# Fitting an antibody to a helical patch of glutamyl-tRNA synthetase

How do you grip a surface where greasy side chains, charges and polar backbone groups lie side by side? A binder must cover the hydrocarbon without stranding a polar group or crowding like charges together. That is the problem posed by this patch of helices and loops on a gammaproteobacterial glutamyl-tRNA synthetase.

Target sequence: MARQPLEVVRDKLAAISDWTAENVHHAIQATADELEVGMGKVGMPLRVAVTGVGQSPALDVTVHAIGKSRSVDRINKALAFIAEREGQAS

Starting antibody Fv: VH: QVQLQESGPGLVKPSETLSLTCTVSGYSISNGGYWGWIRQPPGKGLEWIGSIYNGERIYYNPSLKTRVTISVDTSKNQFSLKLSSVTAADTAVYYCARLLDDMNLIPGGDDDASDIWGQGTMVTVSS VL: QSALTQPPSASGSPGQSVTISCTGTSSDGVRYIDLSWYQQHPGKAPKLMIYEVSERPSGVPDRFSGSKSGNTASLTVSGLQAEDEADYYCSSKTRNDRFVFGGGTKLTVL

Modelled complex:
Amino acid sequence: MARQPLEVVRDKLAAISDWTAENVHHAIQATADELEVGMGKVGMPLRVAVTGVGQSPALDVTVHAIGKSRSVDRINKALAFIAEREGQAS
Amino acid sequence: QVQLQESGPGLVKPSETLSLTCTVSGYSISNGGYWGWIRQPPGKGLEWIGSIYNGERIYYNPSLKTRVTISVDTSKNQFSLKLSSVTAADTAVYYCARLLDDMNLIPGGDDDASDIWGQGTMVTVSS
Amino acid sequence: QSALTQPPSASGSPGQSVTISCTGTSSDGVRYIDLSWYQQHPGKAPKLMIYEVSERPSGVPDRFSGSKSGNTASLTVSGLQAEDEADYYCSSKTRNDRFVFGGGTKLTVL
């Protein structure tokens, strides 16, 4: 369900050179703009990937506080989980 | 529930500085969002003055930038507006608001509203 | 002047539909996926009616709808009622984090 939004937002987060909440905010927005979807289609899977739950403080603040490396690692783990489930279903 | 309340003098003399404070309850300014000042002259439209993002980064309307300062006091959960060298053209209702941004619309946030406005306060620059 | 242009007025009779336009330019930096509409009654703060072009906040009746085509967004108010008489503003955030309001449209219900 959320494979493409997670892949794109991971790449944009990883590319941030100045890790600030503002630049995290812009990366999430740019993902939604690129995919031409509402922010919920990007933000909901991102929130679950980086926090493990469906509720948290504002997502840009939350991802910033978690840090770039940890956020990217958690997104990659979520993507690996998705890939494993898709492989099992096939 | 999140509430915003403007406070400050309703009458300011020409050439002086207009000073307003917005007190936010029920949500921390540092937990995200754009916290802004918007004004509306009598019978006219809304004009964004500036905003503070996440209690840190400040953005200004270029047309007002040389006269405007926005600041935040996170310990009191307040943000403030100063507009210097006022004239009669600065007479308006001044609103503080948590401005709508697409980040606020992602389900699962701990904020209870995407867009919240104060009641507004009339500031008259005396003639 | 505003980067978002609205007609200064619009009108309709009860039960009719009215559409209010909001037009920008290709160079204005406005994020049109993020365009909103506000309703403002006299003496009151603006109220969000539409966000993300066409989405309604909880509690806003479905007779308020939004759409866009290119640089033009539209708010349609169908089944006009007396309480719809108000000022309406479009708004968006630019890519450089500035907020823009349209000039406003006074909607009169005849």

Every structure and binding verdict here comes from computation, not measurement. Antibody residues are marked HC (heavy chain) or LC (light chain) and numbered sequentially along each chain; unmarked residues belong to the target. Each step edits the parent, the best design so far, which changes only when a variant beats it.

## Step 1

Problem: Does the HC Y53D, LC D97E variant hold the target more tightly?

Solution: Seemingly not; its predicted grip loosens. In CDR-H2, HC Y53 lies against A21, E22 and H25 and hydrogen-bonds to D60. Aspartate gives that up and puts a negative charge near D60, a plausible cost. LC E97 trades H26 for H25 as the pose shifts.

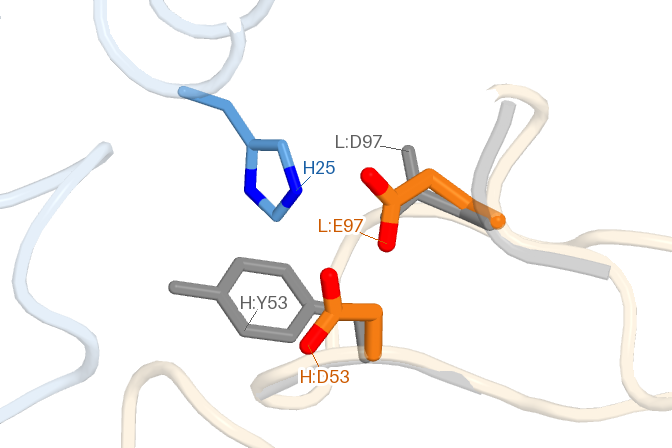
HC Y53D and LC D97E near H25, with the old binder overlaid on the new pose; old side chains are gray, new ones orange and target residues blue. These views use one predicted model apiece and draw its polar contacts as dashes; only those that persist from model to model count as bonds in the text.

## Step 2

Problem: Can HC I106F with LC R31H be regarded as beneficial?

Solution: No, the prediction is probably detrimental. HC F106, in CDR-H3, touches more of the target but loses a backbone hydrogen bond to R47. In CDR-L1, LC H31 replaces a salt bridge to D33 with a hydrogen bond. Either loss could matter.

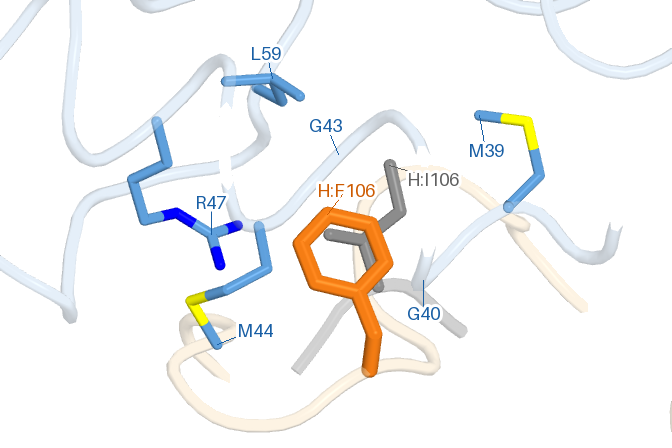
HC I106F beside M39, G40, G43, M44, R47 and L59.

## Step 3

Problem: How would you describe the impact of HC M103V and HC G108Y?

Solution: Probably negative, the prediction says. The shorter HC V103 meets M39 and L59 but lets go of I28 and D60. HC Y108 rests against Q55, without the glycine's backbone hydrogen bond to S56.

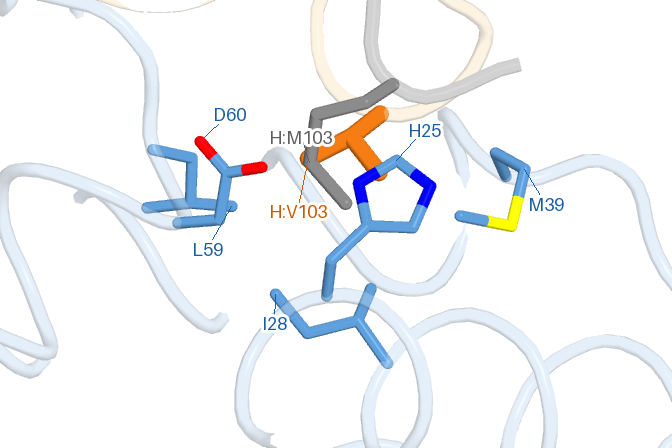
HC M103V among H25, I28, M39, L59 and D60.

## Step 4

Problem: Is HC Y34M with HC G109Y deleterious to binding?

Solution: No, it is predicted to be neutral. Both positions only skim the target, and neither replacement finds a firm partner. The pose shifts, with gains and losses elsewhere apparently cancelling.

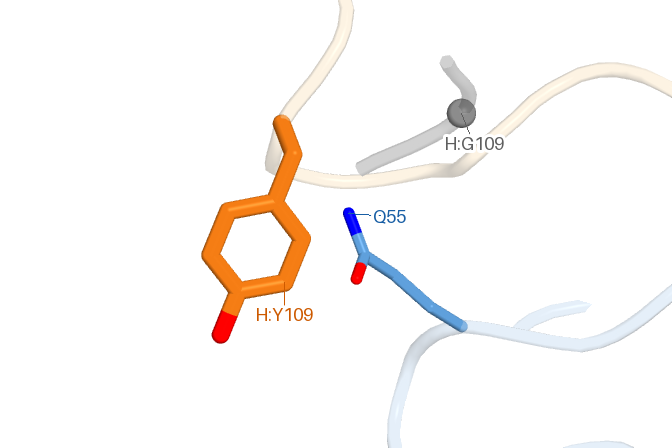
HC G109Y near Q55, with the old binder overlaid on the new pose.

## Step 5

Problem: How does HC M103E rate as a modification?

Solution: Neutral, by the prediction. Glutamate keeps contact with I28 and hydrogen-bonds to H25 and the D60 backbone, perhaps offsetting its repulsion from the D60 side chain. In the shifted pose, HC R57 switches its salt bridge from E22 to D60.

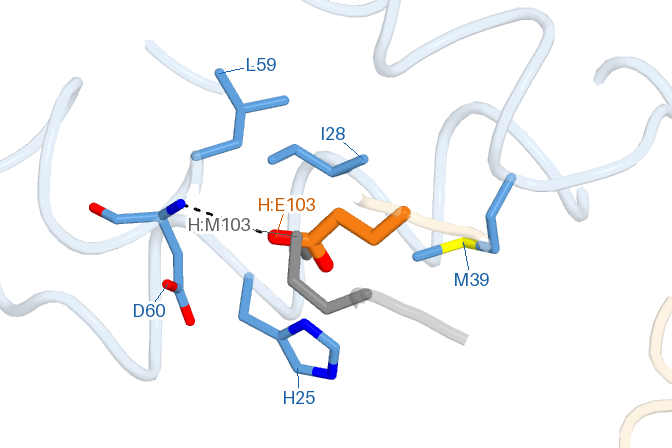
HC M103E among H25, I28, M39, L59 and D60.

## Step 6

Problem: Does the LC Y32I, LC I33S variant hold on more tightly?

Solution: Seemingly yes; its predicted grip improves, making it the parent. LC I33 only grazes D33, whereas the small, polar serine hydrogen-bonds to the E36 backbone and nestles against V37. LC position 32 makes no lasting contact either way. The pose also shifts, bonding LC D34 to the M39 backbone and the HC M103 backbone to R47 and L59, so the gain may be widely shared.

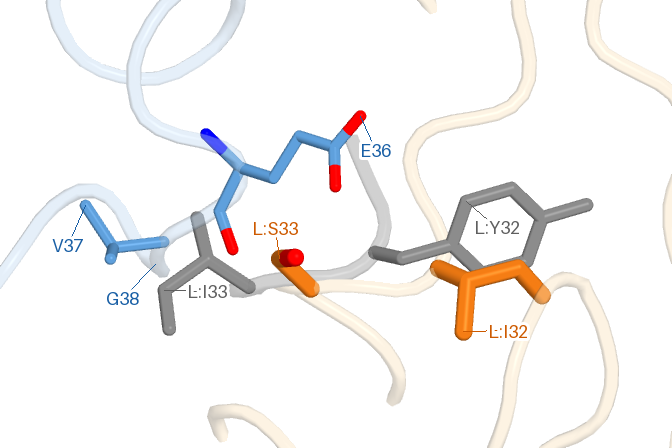
LC Y32I and LC I33S near E36, V37 and G38, with the old binder overlaid on the new pose.

## Step 7

Problem: Can HC D102E with LC D34L be considered beneficial?

Solution: No, it is predicted to be strongly detrimental. HC E102 gains a hydrogen bond to Q29, but leucine cannot reproduce the one from LC D34 to the M39 backbone. LC S33 and LC E52 lose their bonds to E36 and G40 too, suggesting that these contacts support one another.

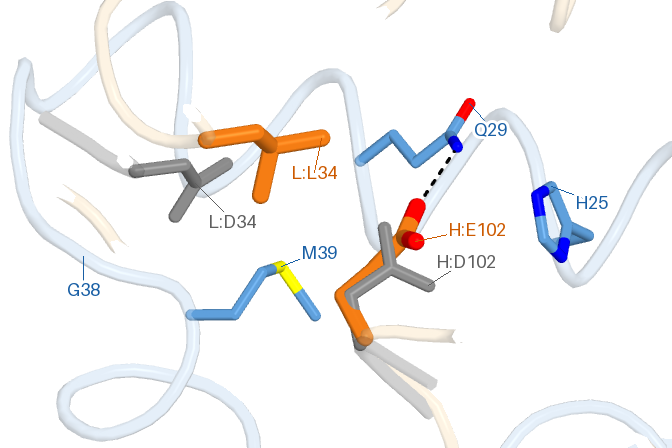
HC D102E and LC D34L around H25, Q29, G38 and M39.

## Step 8

Problem: What is the impact of HC Y53W and HC I106Y?

Solution: Negative, in the prediction. Tryptophan covers A21, E22 and H25 but lacks the tyrosine hydroxyl and its bond to D60. HC Y106 leaves M44 and Q55 for R47, and LC S33 loses its bond to E36. Bigger rings do not appear to repay these losses.

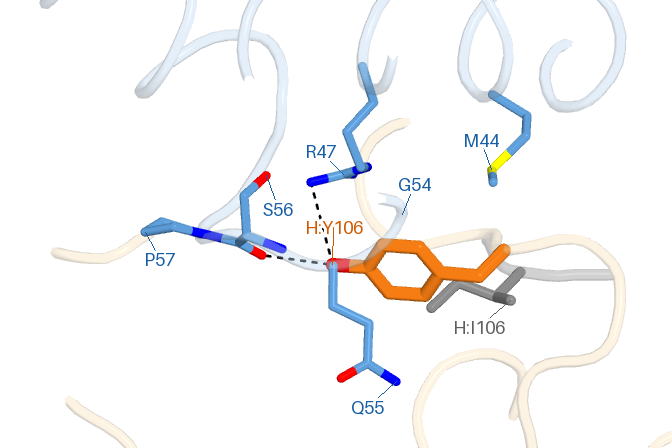
HC I106Y near M44, R47 and the stretch from G54 to P57.

## Step 9

Problem: Is HC R57N with LC E52Y deleterious?

Solution: Yes, severely so in the prediction. Neutral HC N57 forfeits the salt bridge to E22. In CDR-L2, LC E52 hydrogen-bonds to the backbone of M39 and G40, a natural job for a carboxylate, while tyrosine merely leans on M39. LC S33 also loses its hold on E36 and V37.

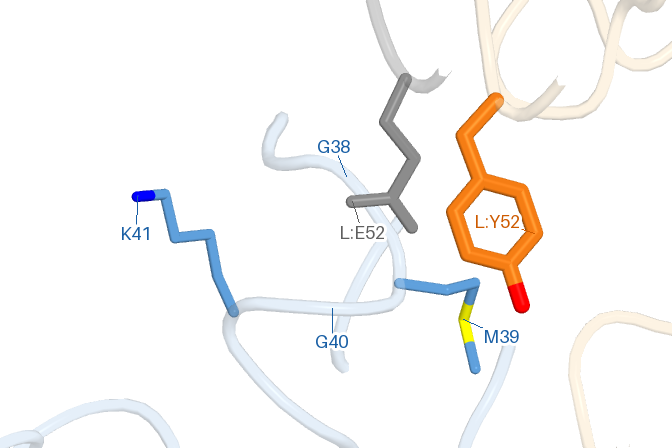
LC E52Y beside G38, M39, G40 and K41.

## Step 10

Problem: How do HC I106L and LC S33N rate together?

Solution: Neutral, as modelled. HC L106 keeps Q55 and exchanges M44 for R47. LC N33 stays against V37 without bonding to E36, so that hydrogen bond seems dispensable here.

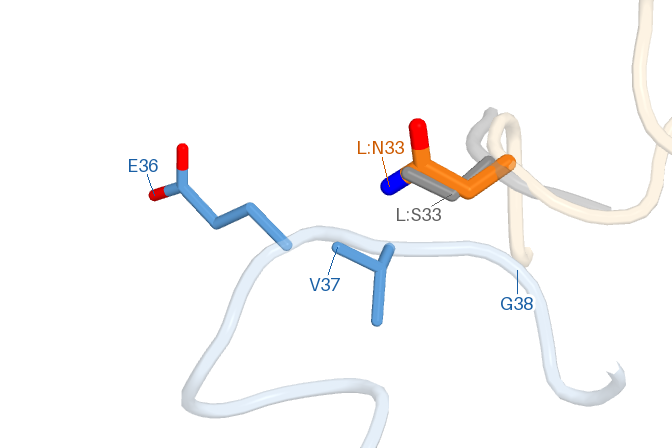
LC S33N beside E36, V37 and G38.

## Step 11

Problem: Does the HC M103W, LC S33V variant grip more tightly?

Solution: Seemingly not; its predicted grip loosens sharply. Tryptophan still meets H25, I28 and L59, but loses D60 and the backbone bonds to R47 and L59. It may be too bulky to seat well. LC V33 keeps V37 but has no hydroxyl to offer E36.

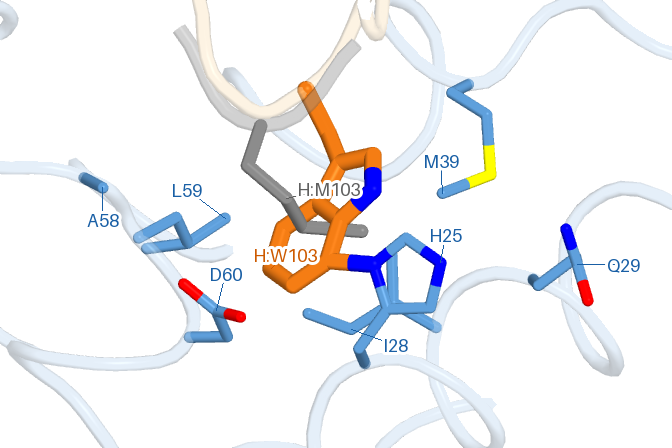
HC M103W among H25, I28, Q29, M39, A58, L59 and D60.

## Step 12

Problem: Can HC M103L with HC I106F be called beneficial?

Solution: No, it is computed to be detrimental. Branched HC L103 touches M39 but loses H25 and L59, including the backbone bond to the latter. HC F106 retains only Q55, and a salt bridge from LC R95 to D33 disappears.

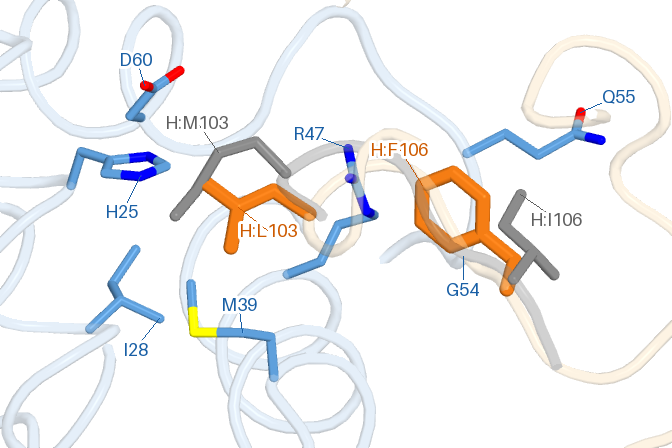
HC M103L and HC I106F with H25, I28, M39, R47, G54, Q55 and D60.

## Step 13

Problem: How would you describe the impact of HC D102F?

Solution: Positive, by the prediction, and this becomes the parent. The aspartate sits against M39 with no salt bridge to reward its charge. Phenylalanine covers M39 and G40, and its backbone bonds to R47. With only one edit, the credit is clear; hydrocarbon likely suits the neighboring methionine better.

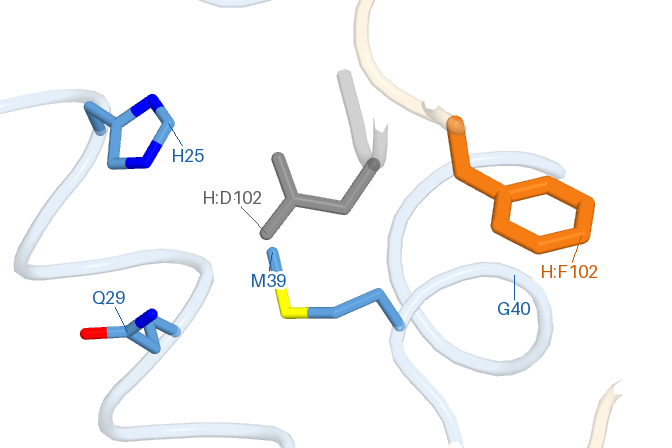
HC D102F near H25, Q29, M39 and G40.

## Step 14

Problem: Is HC L105D deleterious?

Solution: No, it is neutral in the model. Aspartate might be expected to pair with R47, but like the leucine it only brushes past.

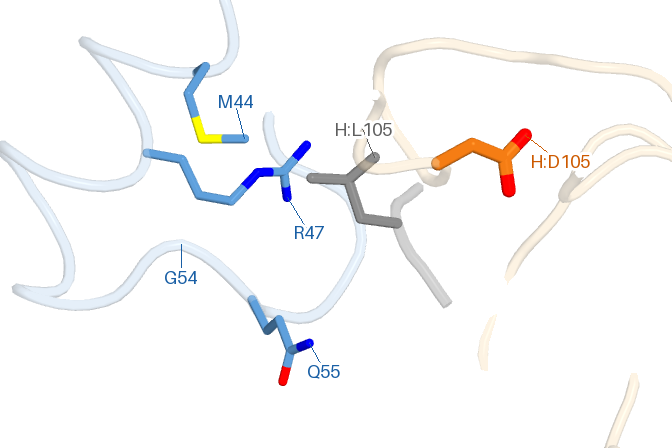
HC L105D near M44, R47, G54 and Q55.

## Step 15

Problem: How does HC F102L with HC M103F rate?

Solution: Neutral, as predicted. HC L102 keeps M39 but loses G40 and R47. HC F103 preserves the methionine's contacts and adds Q29 and M39, so one edit may compensate for the other.

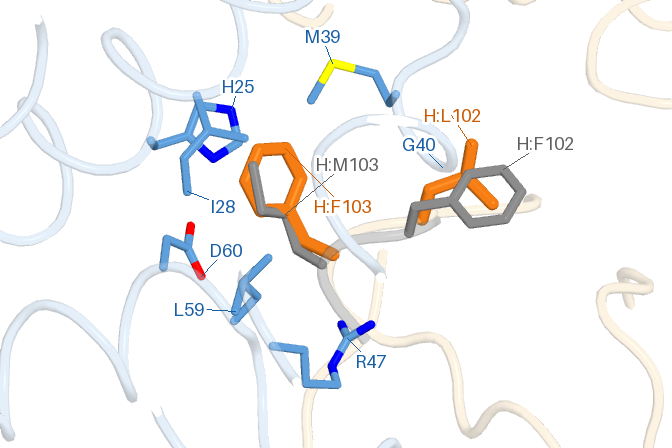
HC F102L and HC M103F with H25, I28, M39, G40, R47, L59 and D60.

## Step 16

Problem: Does the HC N54D, HC M103G variant hold on more tightly?

Solution: Seemingly not; its predicted grip weakens. Glycine vacates the space between H25, I28 and D60, and the backbone bonds to R47 and L59 go too. That is the likelier cost, since HC position 54 is peripheral before and after.

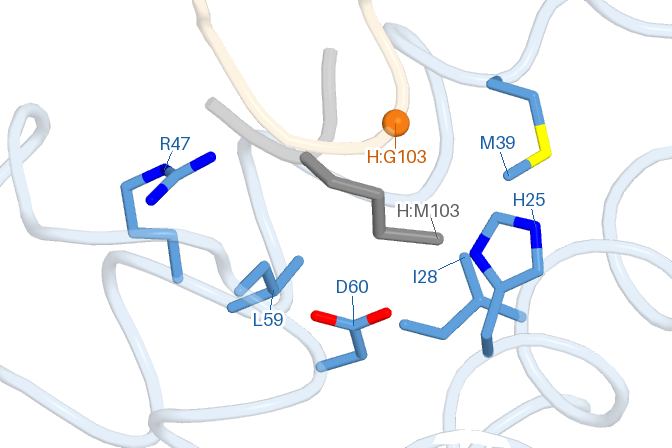
HC M103G among H25, I28, M39, R47, L59 and D60.

## Step 17

Problem: Can HC G108A with LC S33Q be regarded as beneficial?

Solution: No, the predicted effect is detrimental. The longer LC Q33 bonds to D33 instead of the E36 backbone and lies along E36, V37 and G38. HC position 108 stays clear of the target. The contacts do not readily explain the decline.

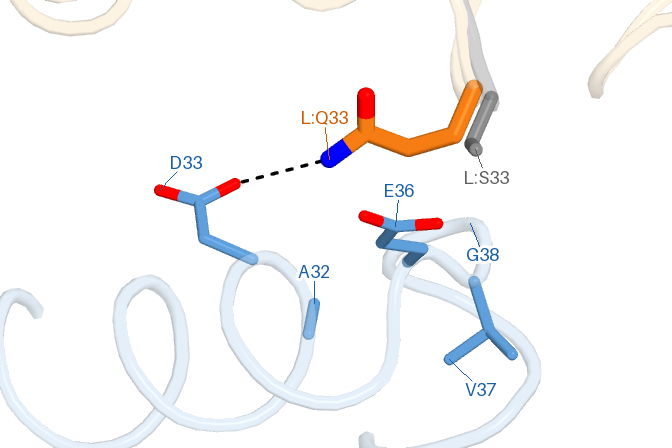
LC S33Q beside A32, D33, E36, V37 and G38.

## Step 18

Problem: What is the impact of HC N31G and HC M103Y?

Solution: Positive, in the prediction, and both edits are kept. HC Y103 fits against H25, I28, M39, L59 and D60 and hydrogen-bonds to H25 and D60, matching the pocket's mixed chemistry. HC F102 moves from M39 and G40 to H25. HC position 31 makes no stable contact, so tyrosine is the likelier cause, though it is not tested alone.

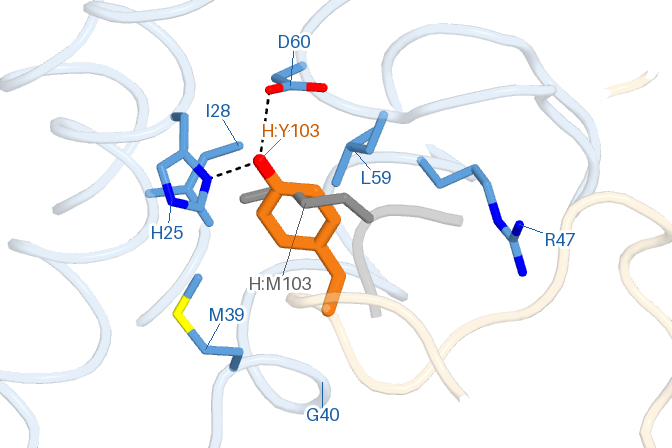
HC M103Y among H25, I28, M39, G40, R47, L59 and D60.

## What this target wants

The best design combines LC Y32I and LC I33S with HC N31G, HC D102F and HC M103Y. It is predicted to bind far better than the start, with a confidently modelled interface.

Final sequences: VH: QVQLQESGPGLVKPSETLSLTCTVSGYSISGGGYWGWIRQPPGKGLEWIGSIYNGERIYYNPSLKTRVTISVDTSKNQFSLKLSSVTAADTAVYYCARLLDFYNLIPGGDDDASDIWGQGTMVTVSS VL: QSALTQPPSASGSPGQSVTISCTGTSSDGVRISDLSWYQQHPGKAPKLMIYEVSERPSGVPDRFSGSKSGNTASLTVSGLQAEDEADYYCSSKTRNDRFVFGGGTKLTVL

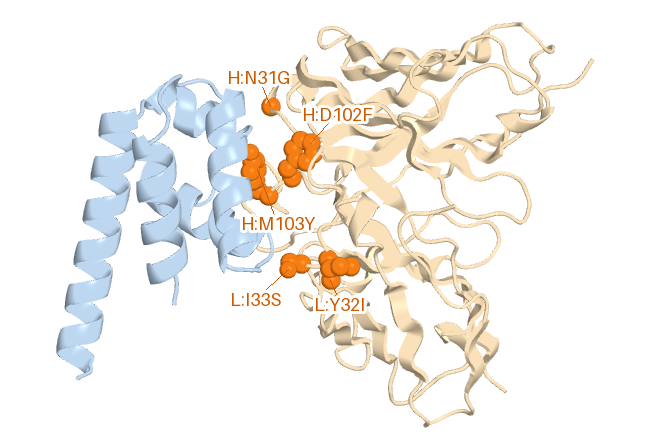
The final complex, with the target pale blue, the binder pale orange and side chains that differ from the start as orange spheres.

At the center, the predictions favor tyrosine at HC 103, covering I28, M39 and L59 while bonding to H25 and D60, with phenylalanine rather than aspartate at HC 102. HC Y53 and HC R57 also engage D60, through a hydroxyl and a positive charge.

Along the loop from E36 to G40, they favor compact polar side chains that meet the backbone: LC S33, LC D34 and LC E52. Salt bridges complete the rim, from LC E52 and LC E55 to K41 and from LC R31 to D33.

The predictions discourage glycine, valine, leucine or tryptophan at HC 103, aromatics at HC 106, replacing HC Y53, and hydrophobic substitutes for LC D34 or LC E52. Each of those warnings comes from paired edits, so the blame may be shared.